# Mutations in a nanobody against a Flavobacteriaceae protein

The target was a T9SS C-terminal target domain-containing protein from Flavobacteriaceae.

Target sequence: MKQKYILYILFSLFISVSGIAQEKKNTSTKTDGIEGLQIFPNPVTNGRIYISTDQNSNSREVEIYDMLGKKVYEVTLYGNNKEINISNLNPGIYLIKVKENNTSATRKLVIK

Starting nanobody, numbered sequentially along the chain: EVQLVESGGGLVQPGGSLRLSCVGSGRTLEYFILGWYRQAPGQEPEFLARILFTGITQYADSVKGRFTISRDLAKSTVYLQMDYLKPEDTAVYYCNAYDITESEDAWGQGTQVTVSS

The two are predicted to dock like this:
């Protein structure tokens, strides 16, 4: 039973990649597509980081992931708000993803 | 989206070594968790090794000390060095790339490893 399901999943992924992946677009974001993206300070020591871009958008989404792939922080910034408070996150190495205007970018974030 | 292709499988005698390669295309593998799994006929799939985006490695107890995962990000390649191979290592070997920020897996199509005299 489980072997059948594993083979089914693997074959389905191959078939789906041929049919679905070819038709399925990355509809939400493009990696490294945000002009002028700056995330600072990095490393951060006081739990506050600032996100700036060249775009004048109404909102941007920010997600932070730990090294095991768990999302540990999420916020939407509106208007002129550029600051996020991450003082609740432990020191370590993280990935920060910013989404803006159907594009996205990911950076390494170091929290000390 | 990343596509993975494994190579390096084959027939080897007990006690021998093989090095598996998995080449990714489409984007850099820097922000992925990269891993190797295997499945023998009639068996559940088995985790073997993974390398986190920080470079930290983890191994299943069954292969610790015999298998080594590594990566070359410039070549978009993850490796599995397999030493002291035993007949029970006979399986199809799959590489996996987990895209952390998209929460999605990519799998290779597998490469056969057969350990037999």
């Amino acid at each position: 039973m489980k072997q059948k399901y594993i083979l089914y999943i693997l074959f389905s992924l191959f078939i789906s990649v041929s049919g679905i992946a070819q038709e399925k677009k990355n509809t939400s974001t493009k990696t490294d597509g945000i002009e002028g993206l700056q995330i600072f300070p990095n490393p951060v020591t006081n739990g506050r980081i600032y996100i700036s871009t060249d775009q004048n958008s109404n909102s941007r989404e920010v997600e932070i992931y730990d090294m095991l792939g768990k999302k540990v922080y999420e916020v939407t910034l509106y208007g002129n708000n550029k600051e996020i408070n991450i003082s609740n996150l432990n020191p370590g190495i993280y990935l920060i993803k910013v989404k803006e205007n159907n594009t996205s970018a990911t950076r390494k974030l170091v929290i000390k | 989206e990343v596509q993975l292709v494994e190579s390096g499988g084959g027939l080897v005698q007990p006690g021998g070594s093989l090095r598996l390669s998995c080449v990714g295309s489409g984007r850099t593998l820097e922000y992925f968790i990269l891993g190797w799994y295997r499945q023998a006929p009639g068996q559940e799939p088995e985790f073997l090794a993974r390398i986190l985006f920080t470079g930290i490695t983890q191994y299943a107890d069954s292969v610790k000390g015999r298998f080594t995962i590594s990566r070359d990000l410039a070549k978009s390649t993850v490796y599995l060095q397999m030493d002291y191979l035993k007949p029970e290592d006979t399986a199809v070997y799959y590489c996996n790339a987990y895209d952390i920020t998209e929460s999605e897996d990519a799998w290779g199509q597998g490469t056969q490893v057969t350990v037999s005299s």

All structures and outcomes were computed, so each verdict rested on a prediction and not on an assay.

## Tryptophan in place of Leu52

The first candidate carried tryptophan in place of the binder's Leu52, a CDR2 residue that lay against target Leu68. The predicted call was reduced binding relative to the parent, meaning the best design so far. No reliable binding pose emerged, possibly because the bulky indole did not fit the available space.

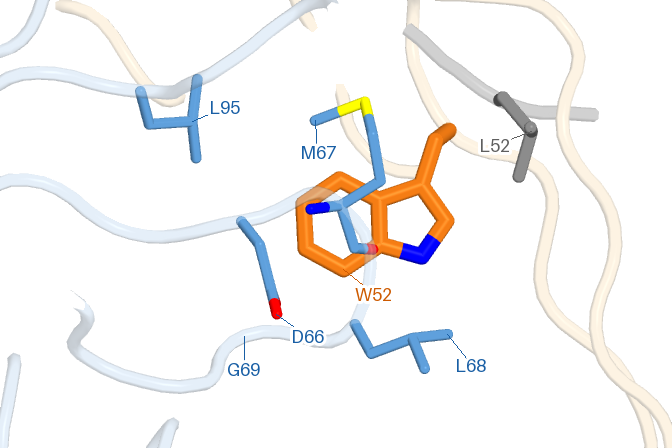
Tryptophan (orange) in place of binder Leu52 (gray), with target residues including Met67 and Leu68 in blue. The close-ups each come from a single predicted structure, whose polar contacts are dashed; a bond that most other predictions lack is treated as absent in the text.

## Tryptophan in place of Phe53

Tryptophan was next put in place of binder Phe53, which rested in CDR2 against target Met67, Ile93, Tyr94 and Leu95. Modelled target engagement fell relative to the parent. The binder could not be placed with confidence, suggesting that this hydrophobic patch accommodated a phenyl ring better than a larger fused one.

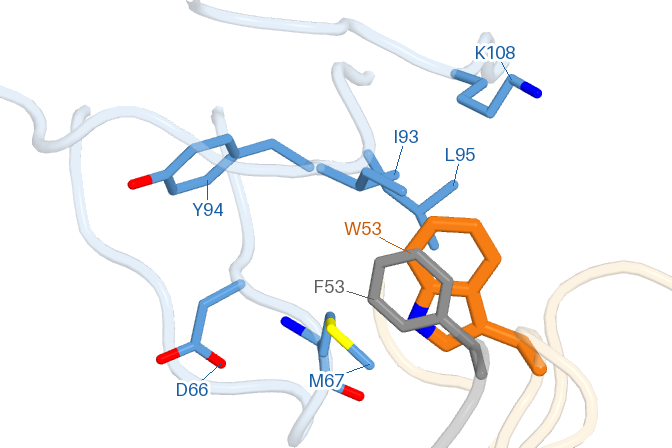
Tryptophan in place of binder Phe53, shown with target Met67, Ile93, Tyr94 and Leu95.

## Proline in place of Thr101

This candidate had proline in place of binder Thr101, a CDR3 residue that touched target Tyr65, Leu95 and Lys97 and made a backbone hydrogen bond to Lys97. The mutation was predicted to favor binding strongly, and the candidate became the parent. In a shifted pose, the proline met target Leu95 and Thr106 and kept the hydrogen bond. Its ring restricts backbone rotation and may have held the loop in a suitable shape.

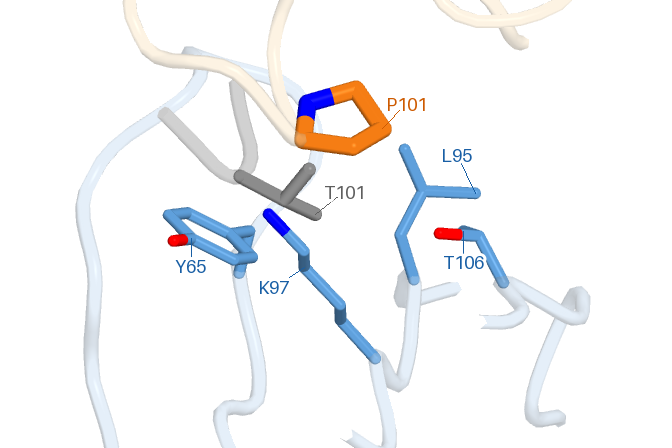
Proline in place of binder Thr101, shown with target Tyr65, Leu95, Lys97 and Thr106.

## Leucine in place of Phe53

Leucine was tried in place of binder Phe53, whose ring covered target Met67, Ile93, Tyr94 and Leu95. Predicted affinity stood far below that of the parent, and no dependable pose was found. Together with the tryptophan result, this implied that the site needed the size and flat shape of phenylalanine as well as its hydrophobicity.

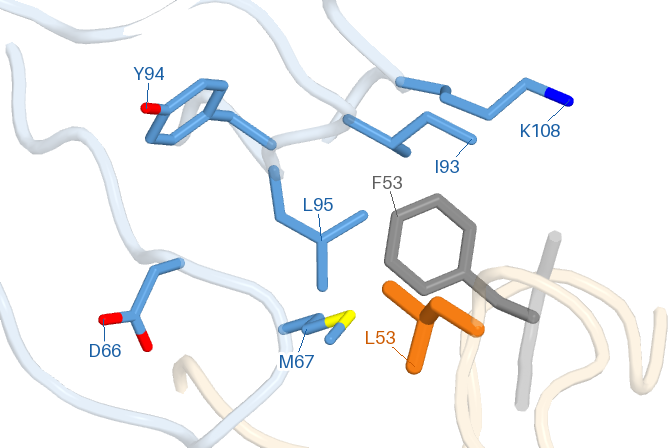
Leucine in place of binder Phe53, shown with target Met67, Ile93, Tyr94 and Leu95.

## Valine in place of Pro101

Valine was put in place of binder Pro101, which contacted target Leu95 and Thr106 and hydrogen-bonded through its backbone to Lys97. The prediction was greatly reduced binding, with an uncertain pose. Valine is nonpolar but, like the original threonine, lacks the ring, so proline's advantage probably lay in its shape and backbone restraint.

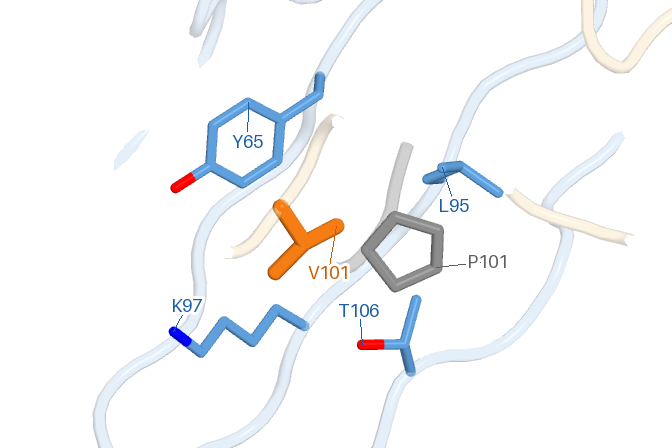
Valine in place of binder Pro101, shown with target Tyr65, Leu95, Lys97 and Thr106.

## Leucine in place of Thr54 and tyrosine in place of Gln58

Two mutations were combined in the binder's CDR2: leucine in place of Thr54, which touched target Met67 and Ile93, and tyrosine in place of Gln58, which only grazed target Leu68. Computed engagement dropped sharply relative to the parent. The leucine kept threonine's partners and the tyrosine found no lasting contact, while the pose shifted and binder Phe53 lost its packing against target Ile93 and Tyr94. That loss may explain the result, though neither mutation was tested alone.

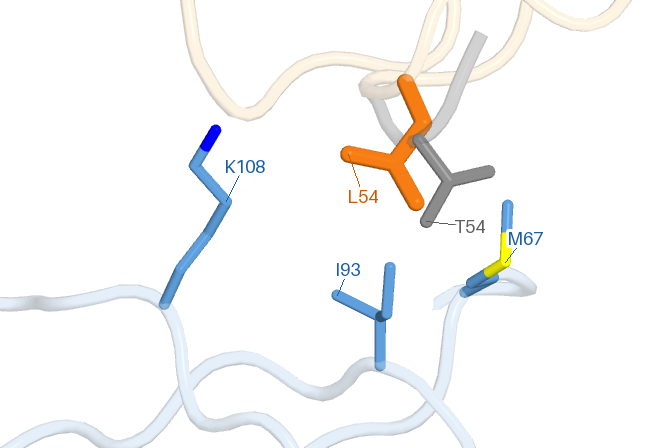
Leucine in place of binder Thr54, shown with target Met67, Ile93 and Lys108.

## Proline in place of Ile100

This candidate carried proline in place of binder Ile100, a CDR3 residue nestled against target Tyr65, Gly69 and Leu95. The mutation was predicted to disfavor binding strongly, and no clear pose remained. Proline probably lacked isoleucine's reach, and the restraint that suited the neighboring position may have distorted the loop here.

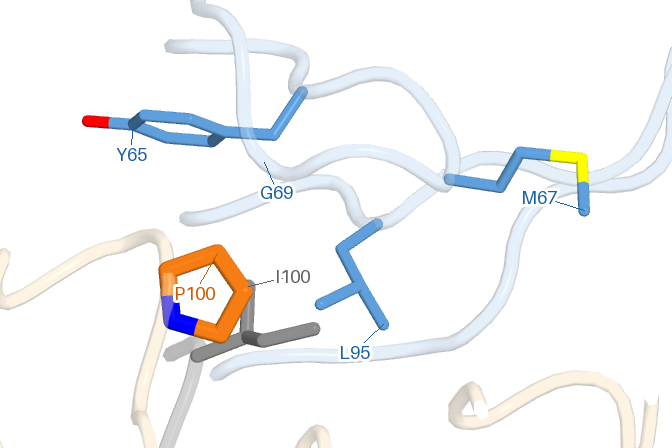
Proline in place of binder Ile100, shown with target Tyr65, Met67, Gly69 and Leu95.

## Threonine in place of Glu102

Threonine was put in place of binder Glu102, which formed a salt bridge from CDR3 to target Lys97. Expected affinity stood far below the parent's, and the complex could not be modelled reliably. A short, neutral side chain cannot form that charge pair, whose loss was the likely cause.

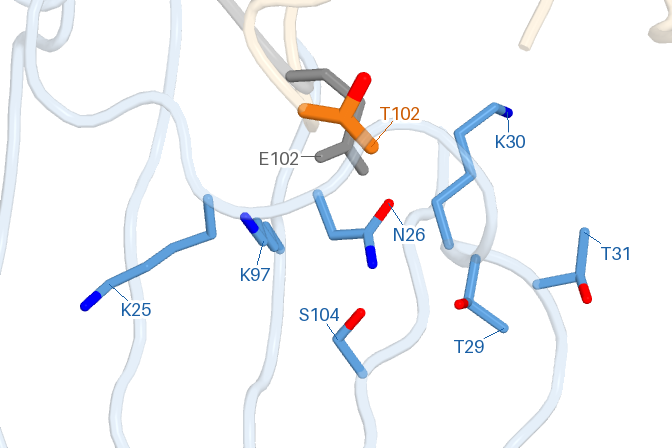
Threonine in place of binder Glu102, shown with target Lys25, Thr29, Lys97 and Ser104.

## Arginine in place of Asn96

The next candidate had arginine in place of binder Asn96, which sat at the base of CDR3 without consistently touching the target. The predicted call was enhanced binding, and this candidate became the parent. The pose shifted, but the arginine made no lasting target contact either, so the contacts did not explain the gain.

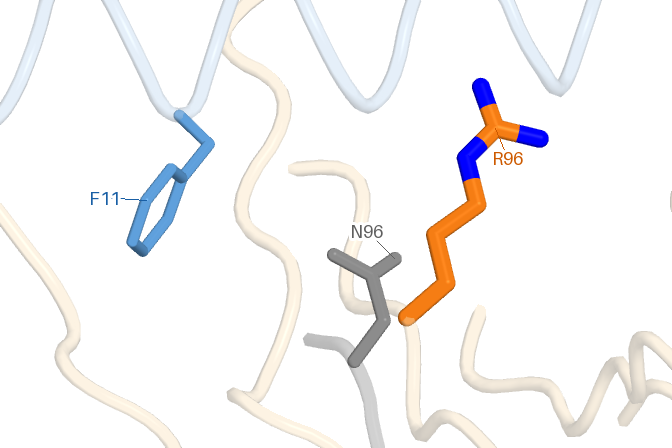
Arginine in place of binder Asn96, shown with target Phe11.

## Asparagine in place of Tyr31 and glutamate in place of Ile100

The binder received asparagine in place of Tyr31, a CDR1 residue lying against target Leu95, Thr106 and Lys108, and glutamate in place of Ile100, which met target Tyr65, Gly69 and Leu95. Modelled engagement was far weaker than the parent's, with no trustworthy pose. Both mutations put more polar groups at positions that had packed against target Leu95, and either or both could have been responsible.

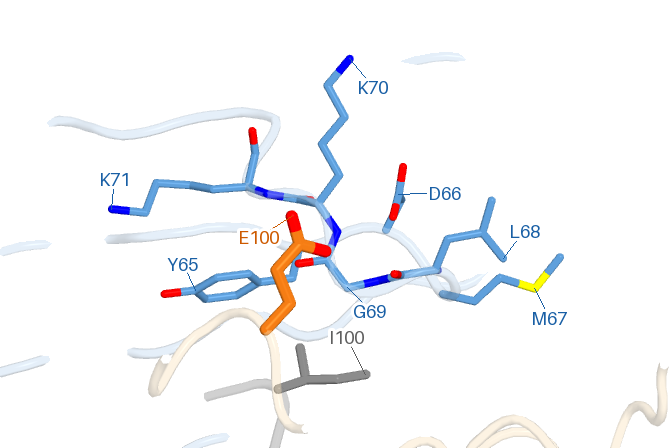
Glutamate in place of binder Ile100, laid onto the parent's pose, with target residues Tyr65 through Lys71.

## Glutamate in place of Leu52

Glutamate was tried in place of binder Leu52, which by now touched target Met67 as well as Leu68. The mutation was predicted to disfavor binding heavily, and the binder's placement became uncertain. Burying a carboxylate against these nonpolar side chains would probably have stripped it of water without providing a charged partner.

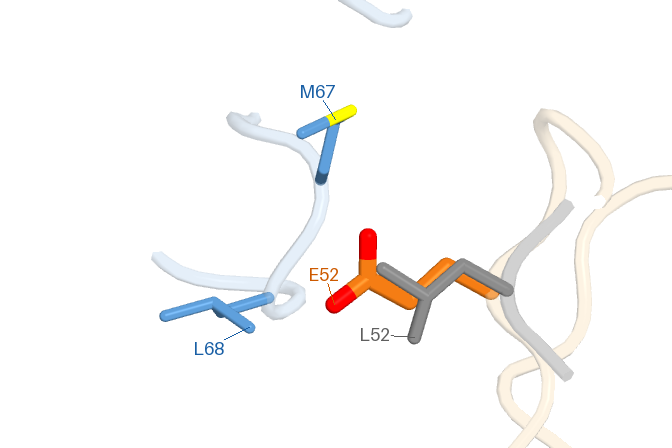
Glutamate in place of binder Leu52, shown with target Met67 and Leu68.

## Phenylalanine in place of Tyr31 and of Leu52

This candidate had phenylalanine in place of both binder Tyr31, which contacted target Leu95, Thr106 and Lys108, and binder Leu52, which contacted target Met67 and Leu68. Predicted affinity stood above the parent's, and both mutations were carried forward. The pose shifted, but each position kept its partners. Removing the hydroxyl may have suited target Leu95, and a phenyl ring at position 52 may have offered more surface than leucine without tryptophan's bulk. The contributions could not be separated.

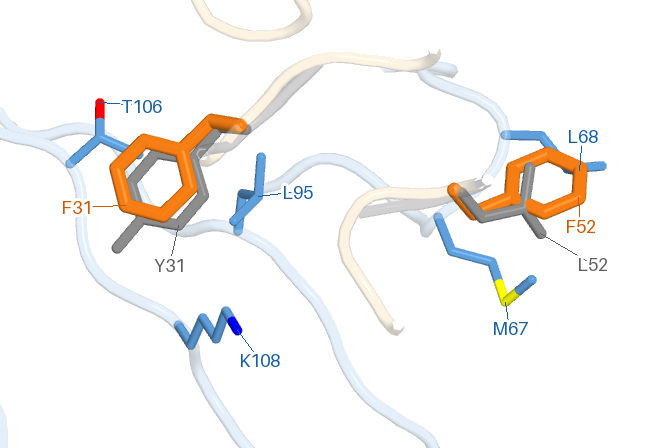
Phenylalanine in place of binder Tyr31 and Leu52, with the old binder laid onto the new pose beside target Met67, Leu68, Leu95, Thr106 and Lys108.

## Serine in place of Phe32

Serine was put in place of binder Phe32, a CDR1 residue with no persistent target contact. The prediction was enhanced binding, making this candidate the parent. The pose shifted, and the serine likewise had no steady partner on the target. An indirect effect on loop shape was possible, but the contacts gave no explanation.

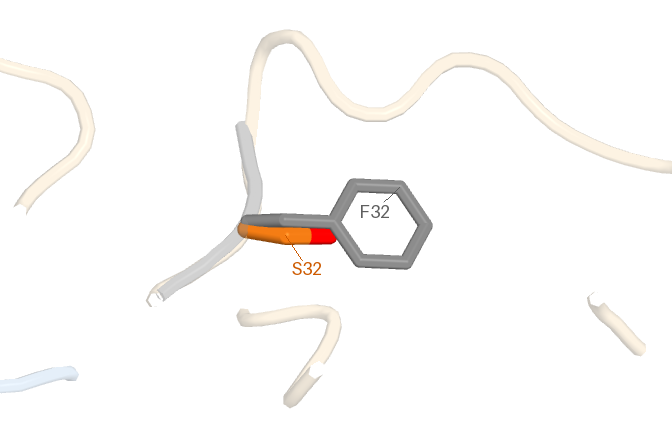
Serine in place of binder Phe32, with the old binder laid onto the new pose and no target residue close enough to draw.

## Isoleucine in place of Phe52

Isoleucine was tried in place of binder Phe52, which spanned target Met67 and Leu68. Computed engagement was greatly reduced relative to the parent. In a shifted pose, the isoleucine reached target Met67 but no longer Leu68. Because leucine had also reached Leu68, the fault probably lay in isoleucine's branching close to the backbone more than in its size.

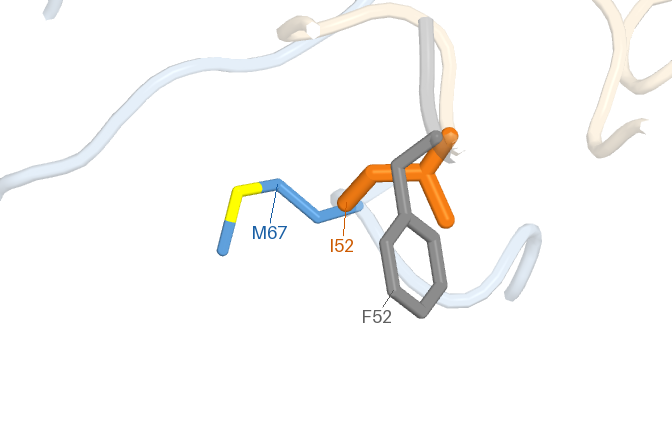
Isoleucine in place of binder Phe52, with the old binder laid onto the new pose beside target Met67.

## Serine in place of Ile100

This candidate carried serine in place of binder Ile100, which still lay against target Tyr65, Gly69 and Leu95. The mutation was predicted to disfavor binding strongly and left no convincing pose. As with proline here, and glutamate in the earlier pair, the result was consistent with a need for a sizeable nonpolar side chain.

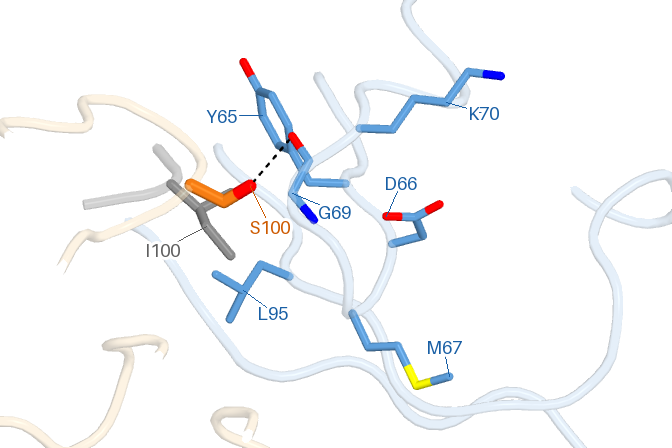
Serine in place of binder Ile100, shown with target Tyr65, Met67, Gly69 and Leu95.

## Serine in place of Arg27 and arginine in place of Phe31

The binder's CDR1 received serine in place of Arg27, which had no stable target contact, and arginine in place of Phe31, which rested on target Leu95 and Thr106. Expected affinity stood far below the parent's. The serine gained no contact and the new arginine kept phenylalanine's partners, but the binder adopted a different pose. A charged group may have been a poor match for target Leu95, although an indirect effect from position 27 could not be excluded.

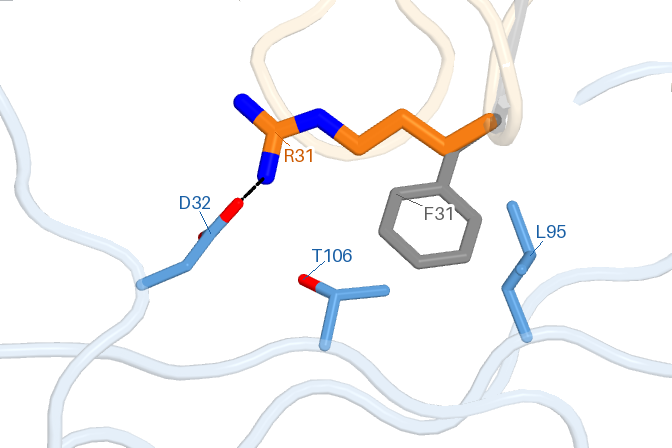
Arginine in place of binder Phe31, with the old binder laid onto the new pose beside target Asp32, Leu95 and Thr106.

## Aspartate in place of Thr54

Aspartate was put in place of binder Thr54, which touched target Met67 and Ile93. The predicted call was reduced binding, so the parent was retained. The pose shifted, and the aspartate contacted target Ile93 but not Met67. Its charge probably suited this nonpolar surface less well than threonine, which is neutral and carries a methyl group.

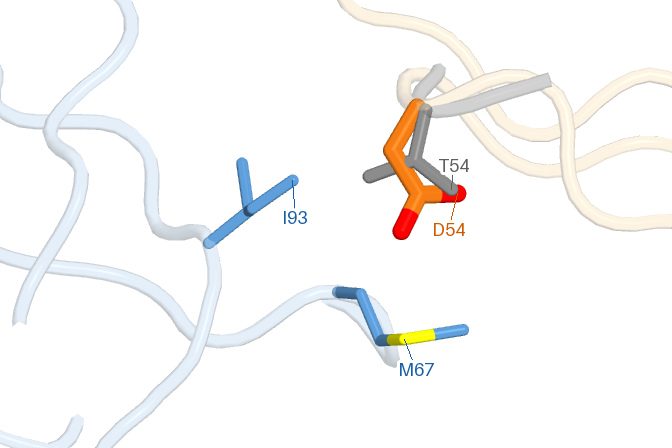
Aspartate in place of binder Thr54, with the old binder laid onto the new pose beside target Met67 and Ile93.

## Final design

The best design carried phenylalanine in place of Tyr31 and Leu52, serine in place of Phe32, arginine in place of Asn96 and proline in place of Thr101. It was predicted to bind far better than the starting nanobody, and its interface was modelled with confidence.

Final sequence: EVQLVESGGGLVQPGGSLRLSCVGSGRTLEFSILGWYRQAPGQEPEFLARIFFTGITQYADSVKGRFTISRDLAKSTVYLQMDYLKPEDTAVYYCRAYDIPESEDAWGQGTQVTVSS

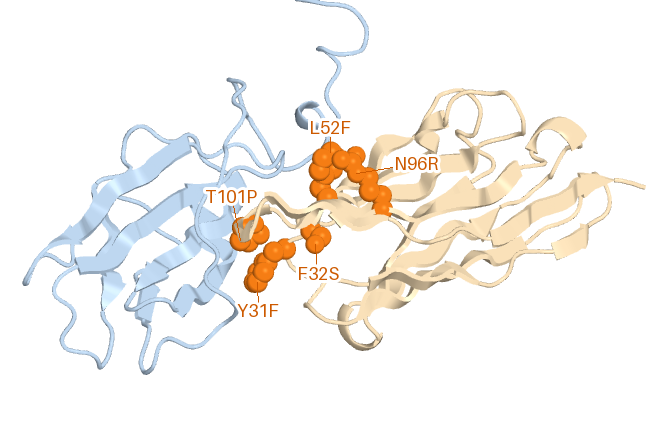
The whole final complex, with the target in pale blue, the binder in pale orange and side chains that differ from the start as orange spheres.

## What the predictions favored

The predictions favored closely fitted, largely nonpolar coverage of the target's Met67 and Leu68 loop and its Ile93 to Leu95 strand. In the binder's CDR2, this meant phenylalanine at 53, phenylalanine or leucine at 52 and a small, neutral threonine at 54. Binder Ile33 and Ile56, neither of them varied, added contacts with target Leu68 and Met67, respectively, while an aromatic ring at binder position 31 covered target Leu95 and Thr106.

In CDR3, the predictions favored a hydrophobic isoleucine at 100, a rigid proline at 101 with its backbone bonded to target Lys97, and a glutamate at 102 paired with the same lysine. Binder Ser32 and Arg96 helped without steady target contacts. Binder Arg71, in the framework, lay near target Lys108, a possible repulsion that went untested.

The changes to avoid, on these predictions, were charged or small polar side chains in place of the hydrophobic contacts, aspartate at 54, tryptophan at 52 or 53, and removal of the proline or the salt bridge. Even nonpolar replacements fared poorly when their shape differed, as with isoleucine at 52, leucine at 53 and proline at 100.